User: How does a nanobody grip a helical surface where greasy side chains lie right beside charged and polar ones? The site is on a DUF4476 domain-containing protein from Hymenobacter sp. CRA2.

Target: MRARSFDDQKVVLAKQALAETDINSEDLRRLLSGIDFDRGRLELAKFAYAHVADRHNFYRVYDVFTFDASVREMQQYIEQNRGA

Starting nanobody: EVQLLESGGGLVQPGGSLRLSCAASGRTSSIRTIGWFRQAPGKGREFVATIEWSSGSTYYGDSVKGRFTISRDNSKNTAYLQMNSLRAEDTAVYYCAAFSLYPGESSPGGSLWYWGQGTQVTVSS

In silico complex, binder last:
Amino acid sequence: MRARSFDDQKVVLAKQALAETDINSEDLRRLLSGIDFDRGRLELAKFAYAHVADRHNFYRVYDVFTFDASVREMQQYIEQNRGA
Amino acid sequence: EVQLLESGGGLVQPGGSLRLSCAASGRTSSIRTIGWFRQAPGKGREFVATIEWSSGSTYYGDSVKGRFTISRDNSKNTAYLQMNSLRAEDTAVYYCAAFSLYPGESSPGGSLWYWGQGTQVTVSS
Repeated sequence: MRARSFDDQKVVLAKQALAETDINSEDLRRLLSGIDFDRGRLELAKFAYAHVADRHNFYRVYDVFTFDASVREMQQYIEQNRGA
Repeated sequence: EVQLLESGGGLVQPGGSLRLSCAASGRTSSIRTIGWFRQAPGKGREFVATIEWSSGSTYYGDSVKGRFTISRDNSKNTAYLQMNSLRAEDTAVYYCAAFSLYPGESSPGGSLWYWGQGTQVTVSS
């Protein structure tokens, strides 16, 4: 079977848009809900973090992740990138 | 609610050129990014190029940089991929894709990504 996620292509397109504009946490949550798997969600969320205009609301994003390990990975990324 | 219509594929000799078009229709004011991906037989989809719609900023895959140019005509809601110095390795189905986001829109149900059906490019002697 050639099961293939379109997550990689979705992430590429979204990253290009986000490279030049900010996004609020709720729109990011909605965007990530359109990604099928946590690997792609994490990739996009990490990239997008620098572009989130209202980071105090970022916790609202965490309910898109399927696995608790993904939430922990995102939290670790944020801690490692404080002030960036 | 965005539709993408691709055209311009075909058969071309090595070293030749083709220009692909991707015409968007429907709710085009929400389009943020249009891009091209390609898929050769038995391989995954490879990133080719993207253009950010409002600024015109472009990004290219390493394998096409310097040979392909993506551009847009906002008045026609159309993106173009000019492919020069074509090689056999460029043979693939080329897919147009769009990312659409209207900031602050409360409706969660619509697709944010849209895909064309693909157009075949064959580079052969």

Reply: It has to cover the hydrocarbon while leaving polar groups with partners or water. Every structure and outcome here is a computer prediction, with nothing measured. Numbering is sequential, without an antibody scheme.

Initially, the binder's CDR3 loop covers the target's Leu13 and Leu31, its CDR2 faces the target's Gln16 and Glu20, and its framework lies against the target's Phe6, Gln9 and Val12. Each variant is compared with the parent, the best design so far.

User: What happens with valine in place of the binder's Thr33, in CDR1, and phenylalanine in place of Tyr59, in CDR2?

Reply: Predicted binding is stronger, and this becomes the parent. Thr33 hydrogen-bonds to the backbone of the target's Leu13; valine gives that up and rests against the target's Gln16 and Ala17. Phe59 has a lighter hold on Gln16 than tyrosine. Both substitutions remove a hydroxyl, which may make burial cheaper, but neither can be credited alone.

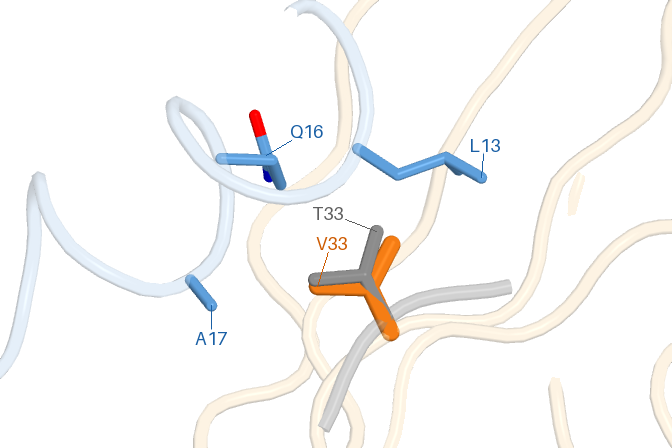
Valine in place of Thr33 beside Leu13, Gln16 and Ala17, with the old side chain gray, the new one orange and target residues blue. Throughout, dashed lines are the polar contacts of just the one model drawn; some don't hold up in repeat predictions, and the text doesn't count them.

User: And tyrosine in place of Arg32, with glutamine in place of both Val33 and Phe59?

Reply: Predicted binding is far weaker, with no reliable pose. The parent's Arg32 and Val33 both cover the target's Ala17, whose methyl group may be a poor partner for a polar amide.

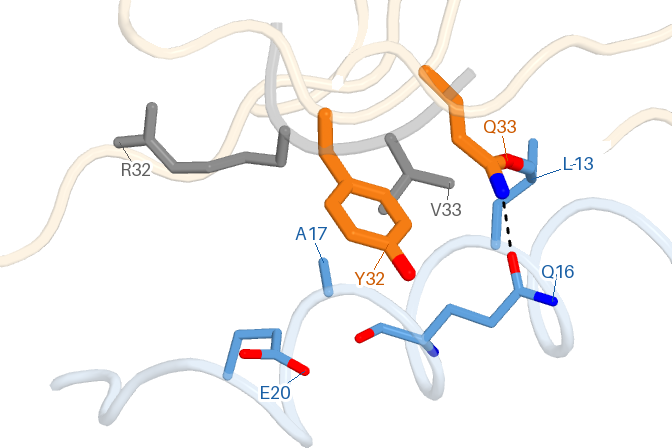
Glutamine in place of Val33 and tyrosine in place of Arg32, near the target's Leu13, Gln16, Ala17 and Glu20.

User: What about methionine in place of the binder's Gly35, in CDR1, and glutamine in place of Pro103, in CDR3?

Reply: Again predicted binding is much weaker, and the pose is uncertain. The original residues only graze the target's Leu13 and Asp27, respectively. Methionine may need room that glycine's position lacks.

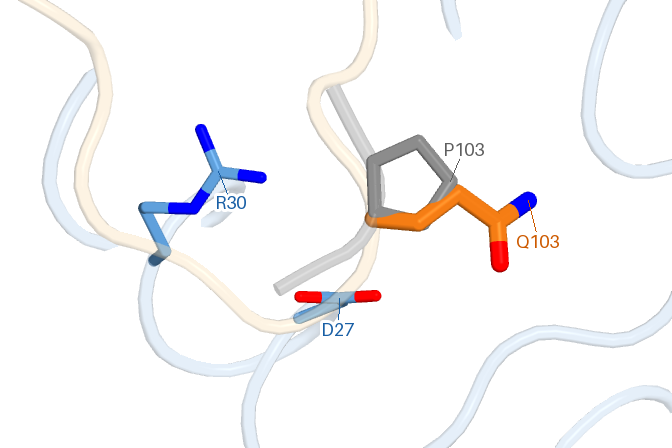
Glutamine in place of Pro103 near the target's Asp27 and Arg30, overlaid on the parent's pose.

User: Alanine in place of Ser57, in CDR2, and glutamate in place of Phe99, in CDR3?

Reply: The result is far weaker predicted binding, without a trustworthy pose. Phe99 sits among the target's Leu13, Ala14, Ala17 and Leu31, where burying a charge would probably be costly. Alanine also lacks the hydroxyl that Ser57 offers the target's Glu20.

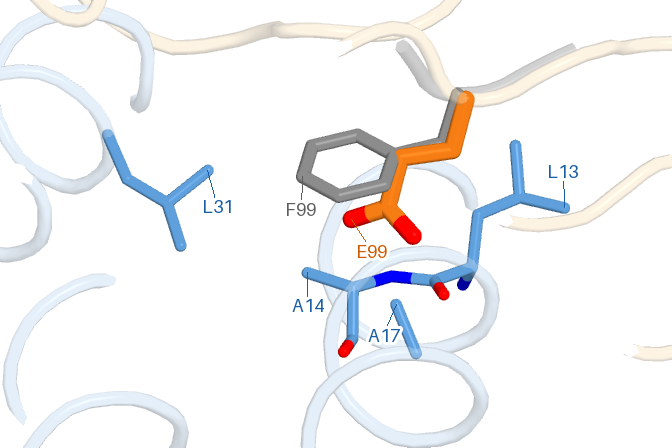
Glutamate in place of Phe99 among the target's Leu13, Ala14, Ala17 and Leu31, overlaid on the parent's pose.

User: Valine in place of Thr58, in CDR2, and arginine in place of Leu112, in CDR3?

Reply: Predicted binding is weaker. Thr58's faint contact with the target's Gln16 disappears, as does Leu112's packing against the target's Leu31. Arginine finds no lasting partner, and its charge may be unwelcome near the target's Arg30.

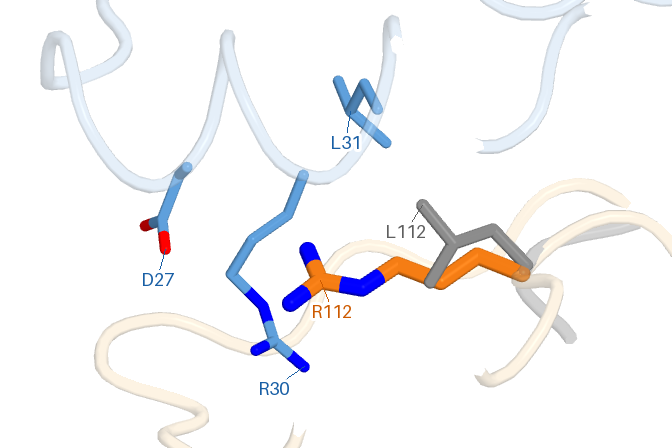
Arginine in place of Leu112, with the target's Asp27, Arg30 and Leu31.

User: Methionine in place of the binder's Ile34, in CDR1, arginine in place of Ser54, in CDR2, and serine in place of Pro103?

Reply: These give stronger predicted binding, and all three pass into the parent. The contacts don't explain it: none of the new residues touches the target consistently, and backbone hydrogen bonds from Ser57 to the target's Gln16 and from Glu105 to its Arg30 are lost. Altered loop shape or charge might contribute.

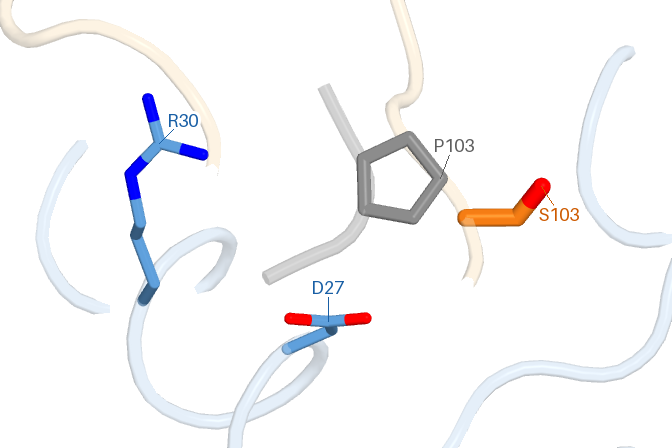
Serine in place of Pro103, near the target's Asp27 and Arg30.

User: Serine in place of Glu52, in CDR2, asparagine in place of Ser57, and proline in place of Ser107, in CDR3?

Reply: Predicted binding is about the same, so the parent stays. Glu52 holds a negative charge close to the target's Glu20, whereas serine hydrogen-bonds to both Glu20 and Gln16. Asn57 keeps the bond to Glu20, and Pro107 still brushes the target's Arg30. The binder's Trp115 loses contact with the target's Leu13, and the tidier polar chemistry brings no net gain.

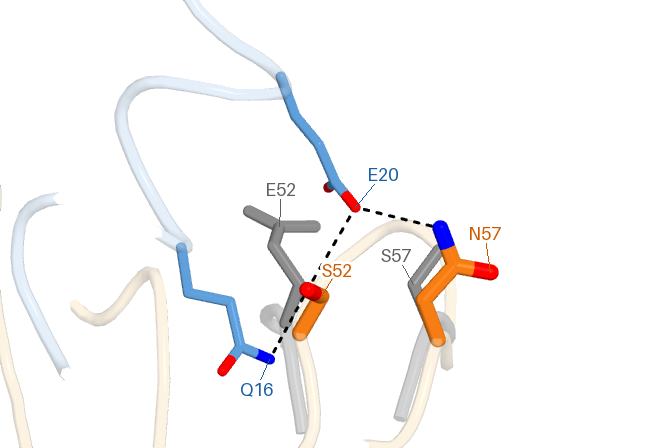
Serine in place of Glu52 and asparagine in place of Ser57, facing the target's Gln16 and Glu20.

User: Aspartate in place of both Glu52 and Arg54?

Reply: This time predicted binding is weaker. Asp52 still sets like charge against the target's Glu20, and loses its packing there. Asp54 makes no regular contact, but a more negative loop plausibly adds repulsion.

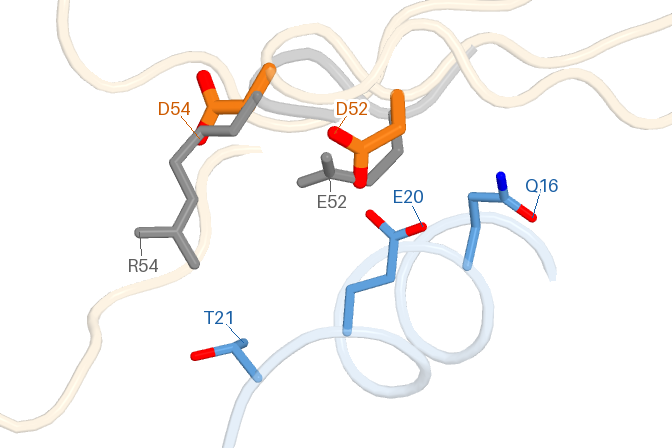
Aspartate in place of Glu52 and Arg54, near the target's Gln16, Glu20 and Thr21.

User: Just serine in place of Glu52 and asparagine in place of Ser57?

Reply: Predicted binding is essentially unchanged. Ser52 again bonds to the target's Gln16 and Glu20, and Asn57 to Glu20. Leaving out Pro107 makes no evident difference.

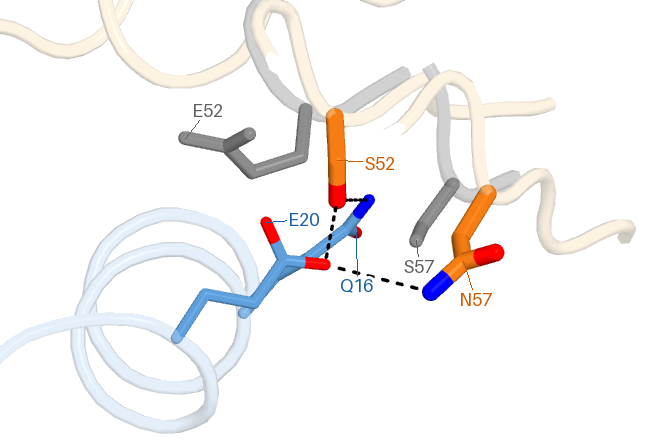
Serine in place of Glu52 and asparagine in place of Ser57, with the target's Gln16 and Glu20.

User: Tryptophan in place of Thr50, in CDR2, and phenylalanine in place of Arg54?

Reply: Predicted binding becomes far weaker, and no dependable pose emerges. Thr50 both touches and hydrogen-bonds to the target's Gln16, so a bulky indole may not fit there. Removing Arg54's charge could also matter.

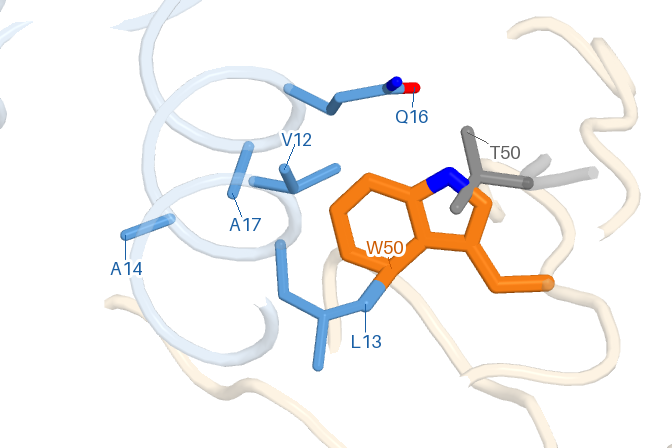
Tryptophan in place of Thr50, beside the target's Val12, Leu13, Ala14, Gln16 and Ala17.

User: Serine in place of Glu52 with proline in place of Ser107?

Reply: There is no real change in predicted binding. Ser52 forms its two bonds to the target's Gln16 and Glu20, while Pro107 drifts from the target's Arg30. Relieving the repulsion appears insufficient here.

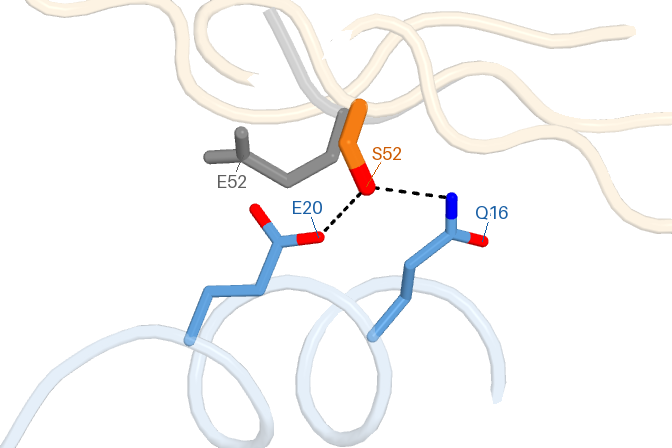
Serine in place of Glu52, beside the target's Gln16 and Glu20.

User: Asparagine in place of Ser57 and aspartate in place of Glu105, in CDR3?

Reply: The pair makes predicted binding weaker, though the contacts don't show why. Asn57 keeps its bond to the target's Glu20 and adds packing, while Asp105 newly grazes the target's Arg30. Asn57 is tolerated alongside Ser52, so either Asp105 or the retained Glu52 may make the difference.

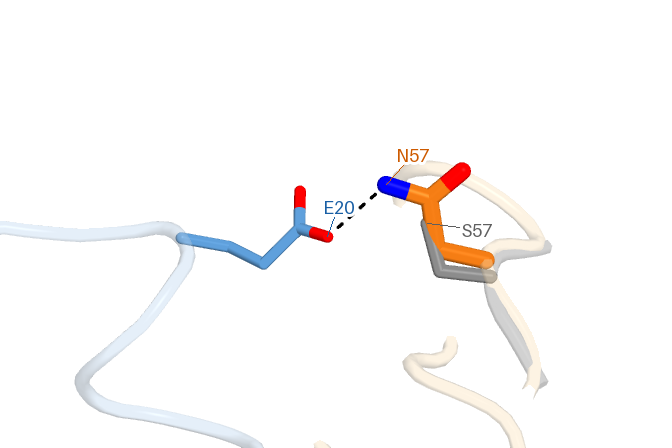
Asparagine in place of Ser57, next to the target's Glu20.

User: Serine in place of both Glu52 and Leu112?

Reply: Predicted binding is stronger, and both join the parent. Ser52 trades repulsion for hydrogen bonds to the target's Gln16 and Glu20, while Ser112 has only slight contact with the target's Leu31. Because Ser52 brings no gain in other combinations, Ser112 or the pairing probably matters. Leucine's packing is apparently dispensable, and a small residue may let CDR3 settle where a long arginine would not.

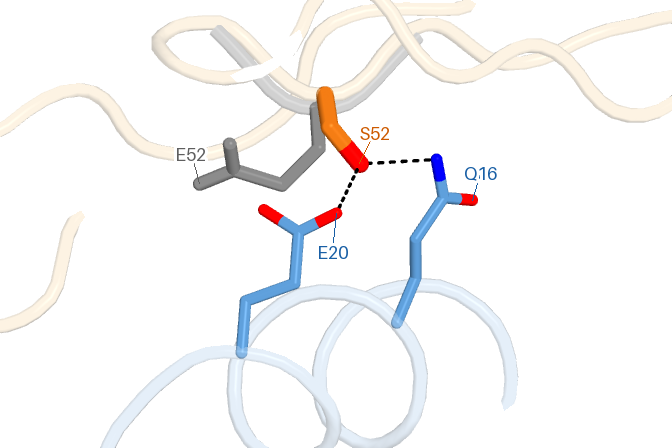
Serine in place of Glu52, facing the target's Gln16 and Glu20.

User: Within CDR3, tyrosine in place of Phe99 and tryptophan in place of Tyr102?

Reply: Predicted binding is much weaker, although the contacts hardly change. Tyr99 meets the same four target residues as phenylalanine, and Trp102 still skims the target's Asp27. Burying a hydroxyl in that nonpolar patch is one possible cost.

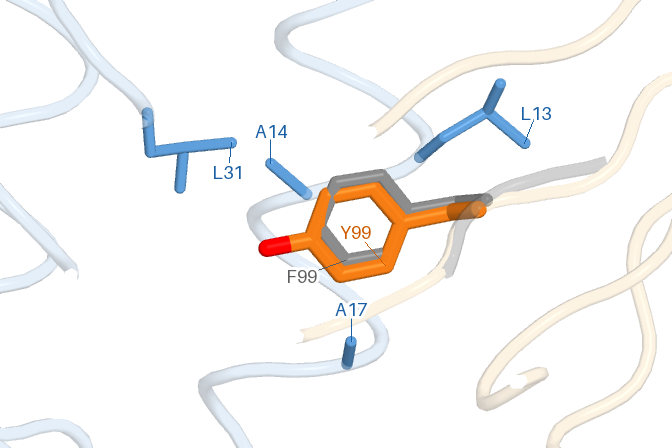
Tyrosine in place of Phe99, among the target's Leu13, Ala14, Ala17 and Leu31.

User: Glycine in place of Glu105 and tyrosine in place of Trp113, also in CDR3?

Reply: These leave predicted binding weaker. Trp113 spans the target's Lys10, Leu13, Leu31, Gly34 and Ile35 and hydrogen-bonds to Lys10's backbone. Tyrosine packs against only Lys10 and Gly34, bonding to Leu31's backbone instead. Gly105 loses a light touch on the target's Arg30. The smaller ring probably fills the space less well, despite new packing by the binder's Ala97 and Leu101.

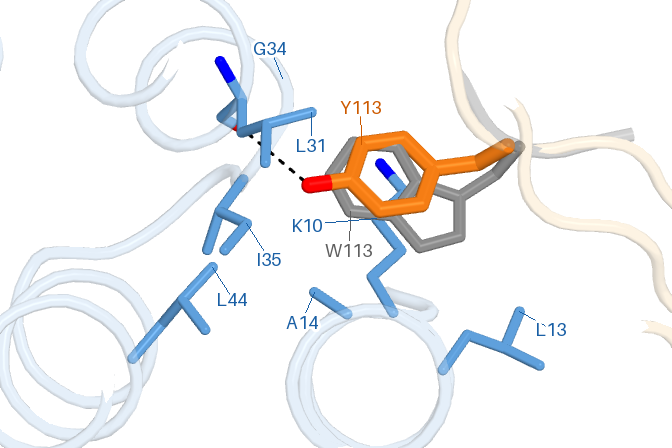
Tyrosine in place of Trp113, with target residues including Lys10, Leu13, Leu31, Gly34 and Ile35.

User: Proline in place of Ser55, in CDR2, and valine in place of Leu101, in CDR3?

Reply: Far weaker binding is predicted. Proline touches the target's Glu20 but cannot donate serine's hydrogen bond, and Ser52 loses its bond to the target's Gln16. Leu101 brushes the target's Leu18, Thr21 and Ile23, while valine reaches only Ile23. Either change could be responsible.

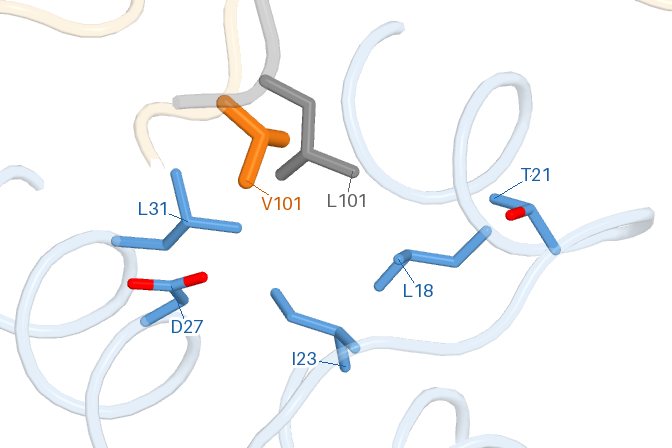
Valine in place of Leu101, with target residues including Leu18, Thr21 and Ile23.

User: Serine in place of Val33 and tryptophan in place of Phe99?

Reply: Here too, predicted binding is far weaker. Ser33 bonds to the backbone of the target's Leu13 but leaves Ala17. Trp99 keeps phenylalanine's partners and adds the target's Leu18, yet Ser52 and Phe59 lose their hold on the target's Gln16, while Thr50 and Ser57 gain contact there. The larger ring may disturb the neighboring fit.

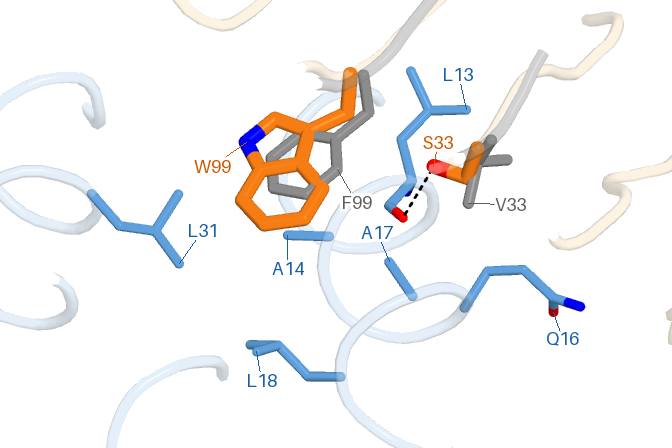
Tryptophan in place of Phe99 and serine in place of Val33, with target residues including Leu13, Gln16, Ala17, Leu18 and Leu31.

User: Glycine in place of Ser55, isoleucine in place of Leu101 and arginine in place of Tyr102?

Reply: Predicted binding is weaker. Gly55 bonds to the target's Glu20 through its backbone, but Ser52's bond to the target's Gln16 disappears. Ile101 stays peripheral, and Arg102 merely grazes the target's Asp27 despite their opposite charges. Ser55 may help keep CDR2 aligned.

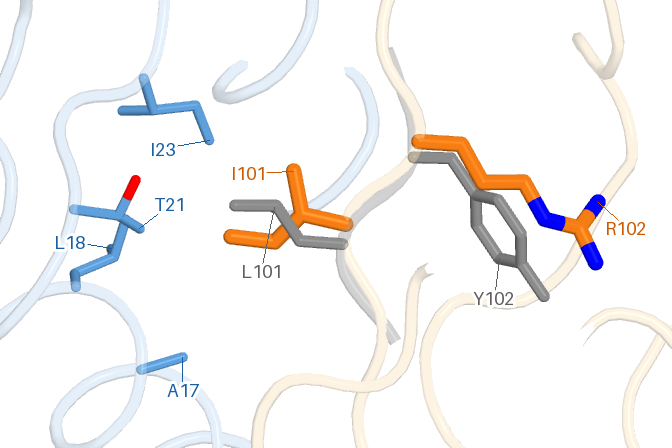
Isoleucine in place of Leu101 and arginine in place of Tyr102, with the target's Ala17, Leu18, Thr21 and Ile23.

User: Tyrosine in place of Val33, leucine in place of Thr50 and lysine in place of Glu105?

Reply: Predicted binding is much weaker, and the binder shifts. Tyr33 bonds to the target's Gln16, while Leu50 loses that bond, and both press on the target's Leu13. Lys105 moves from the target's Arg30 to its Ala53. Framework Phe37 and Phe47 come off the target's Val12, suggesting that added bulk pries the surfaces apart.

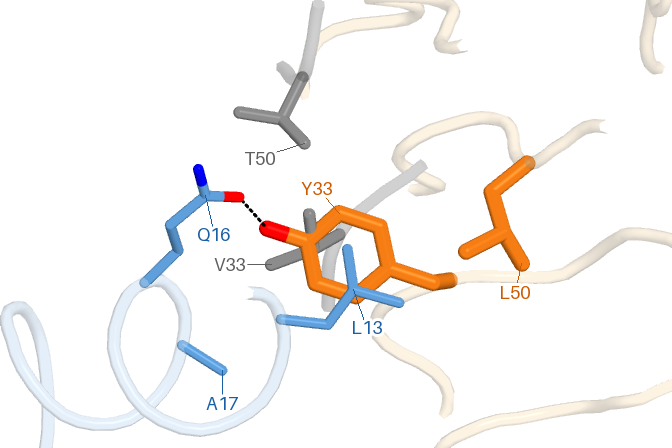
Tyrosine in place of Val33 and leucine in place of Thr50, against the target's Leu13, Gln16 and Ala17.

User: Which design comes out best, and what does this target want?

Reply: The best carries Val33, Met34, Ser52, Arg54, Phe59, Ser103 and Ser112. Its predicted binding is far stronger than the starting nanobody's, with a confidently modelled interface.

Its sequence is EVQLLESGGGLVQPGGSLRLSCAASGRTSSIRVMGWFRQAPGKGREFVATISWRSGSTFYGDSVKGRFTISRDNSKNTAYLQMNSLRAEDTAVYYCAAFSLYSGESSPGGSSWYWGQGTQVTVSS

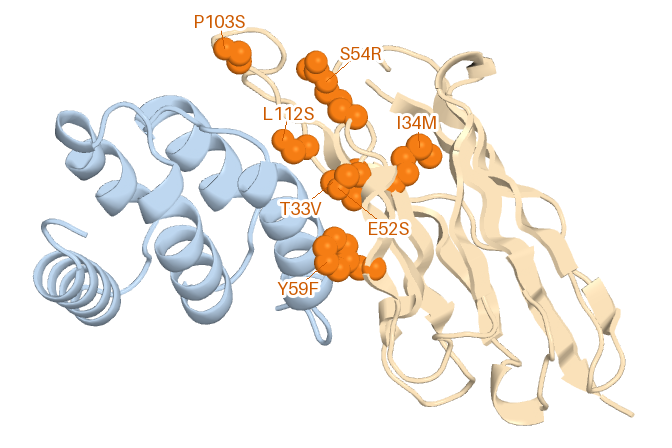
The final complex, with the target pale blue, the binder pale orange and side chains that differ from the start as orange spheres.

The predictions favor aromatic cover for the target's hydrophobic face: the binder's Phe99 on Leu13, Ala14, Ala17 and Leu31, Trp113 between Lys10 and Ile35, and framework Phe37, Phe47 and Trp115 along Phe6, Gln9, Val12 and Leu13. Compact, nonpolar Val33 suits the target's Ala17.

For the target's Gln16 and Glu20, they favor small, neutral hydrogen-bond donors at binder positions 50, 52 and 55, with Phe59 packed alongside. The binder's Gly104 backbone meets the target's Asp27 and Arg30, and a small residue suits binder position 112.

They disfavor bulk at binder positions 33, 35 and 50, charged or larger replacements for Phe99, a smaller ring at 113, loss of Ser55 and extra negative charge in CDR2. Since the substitutions come in groups, each preference remains an inference.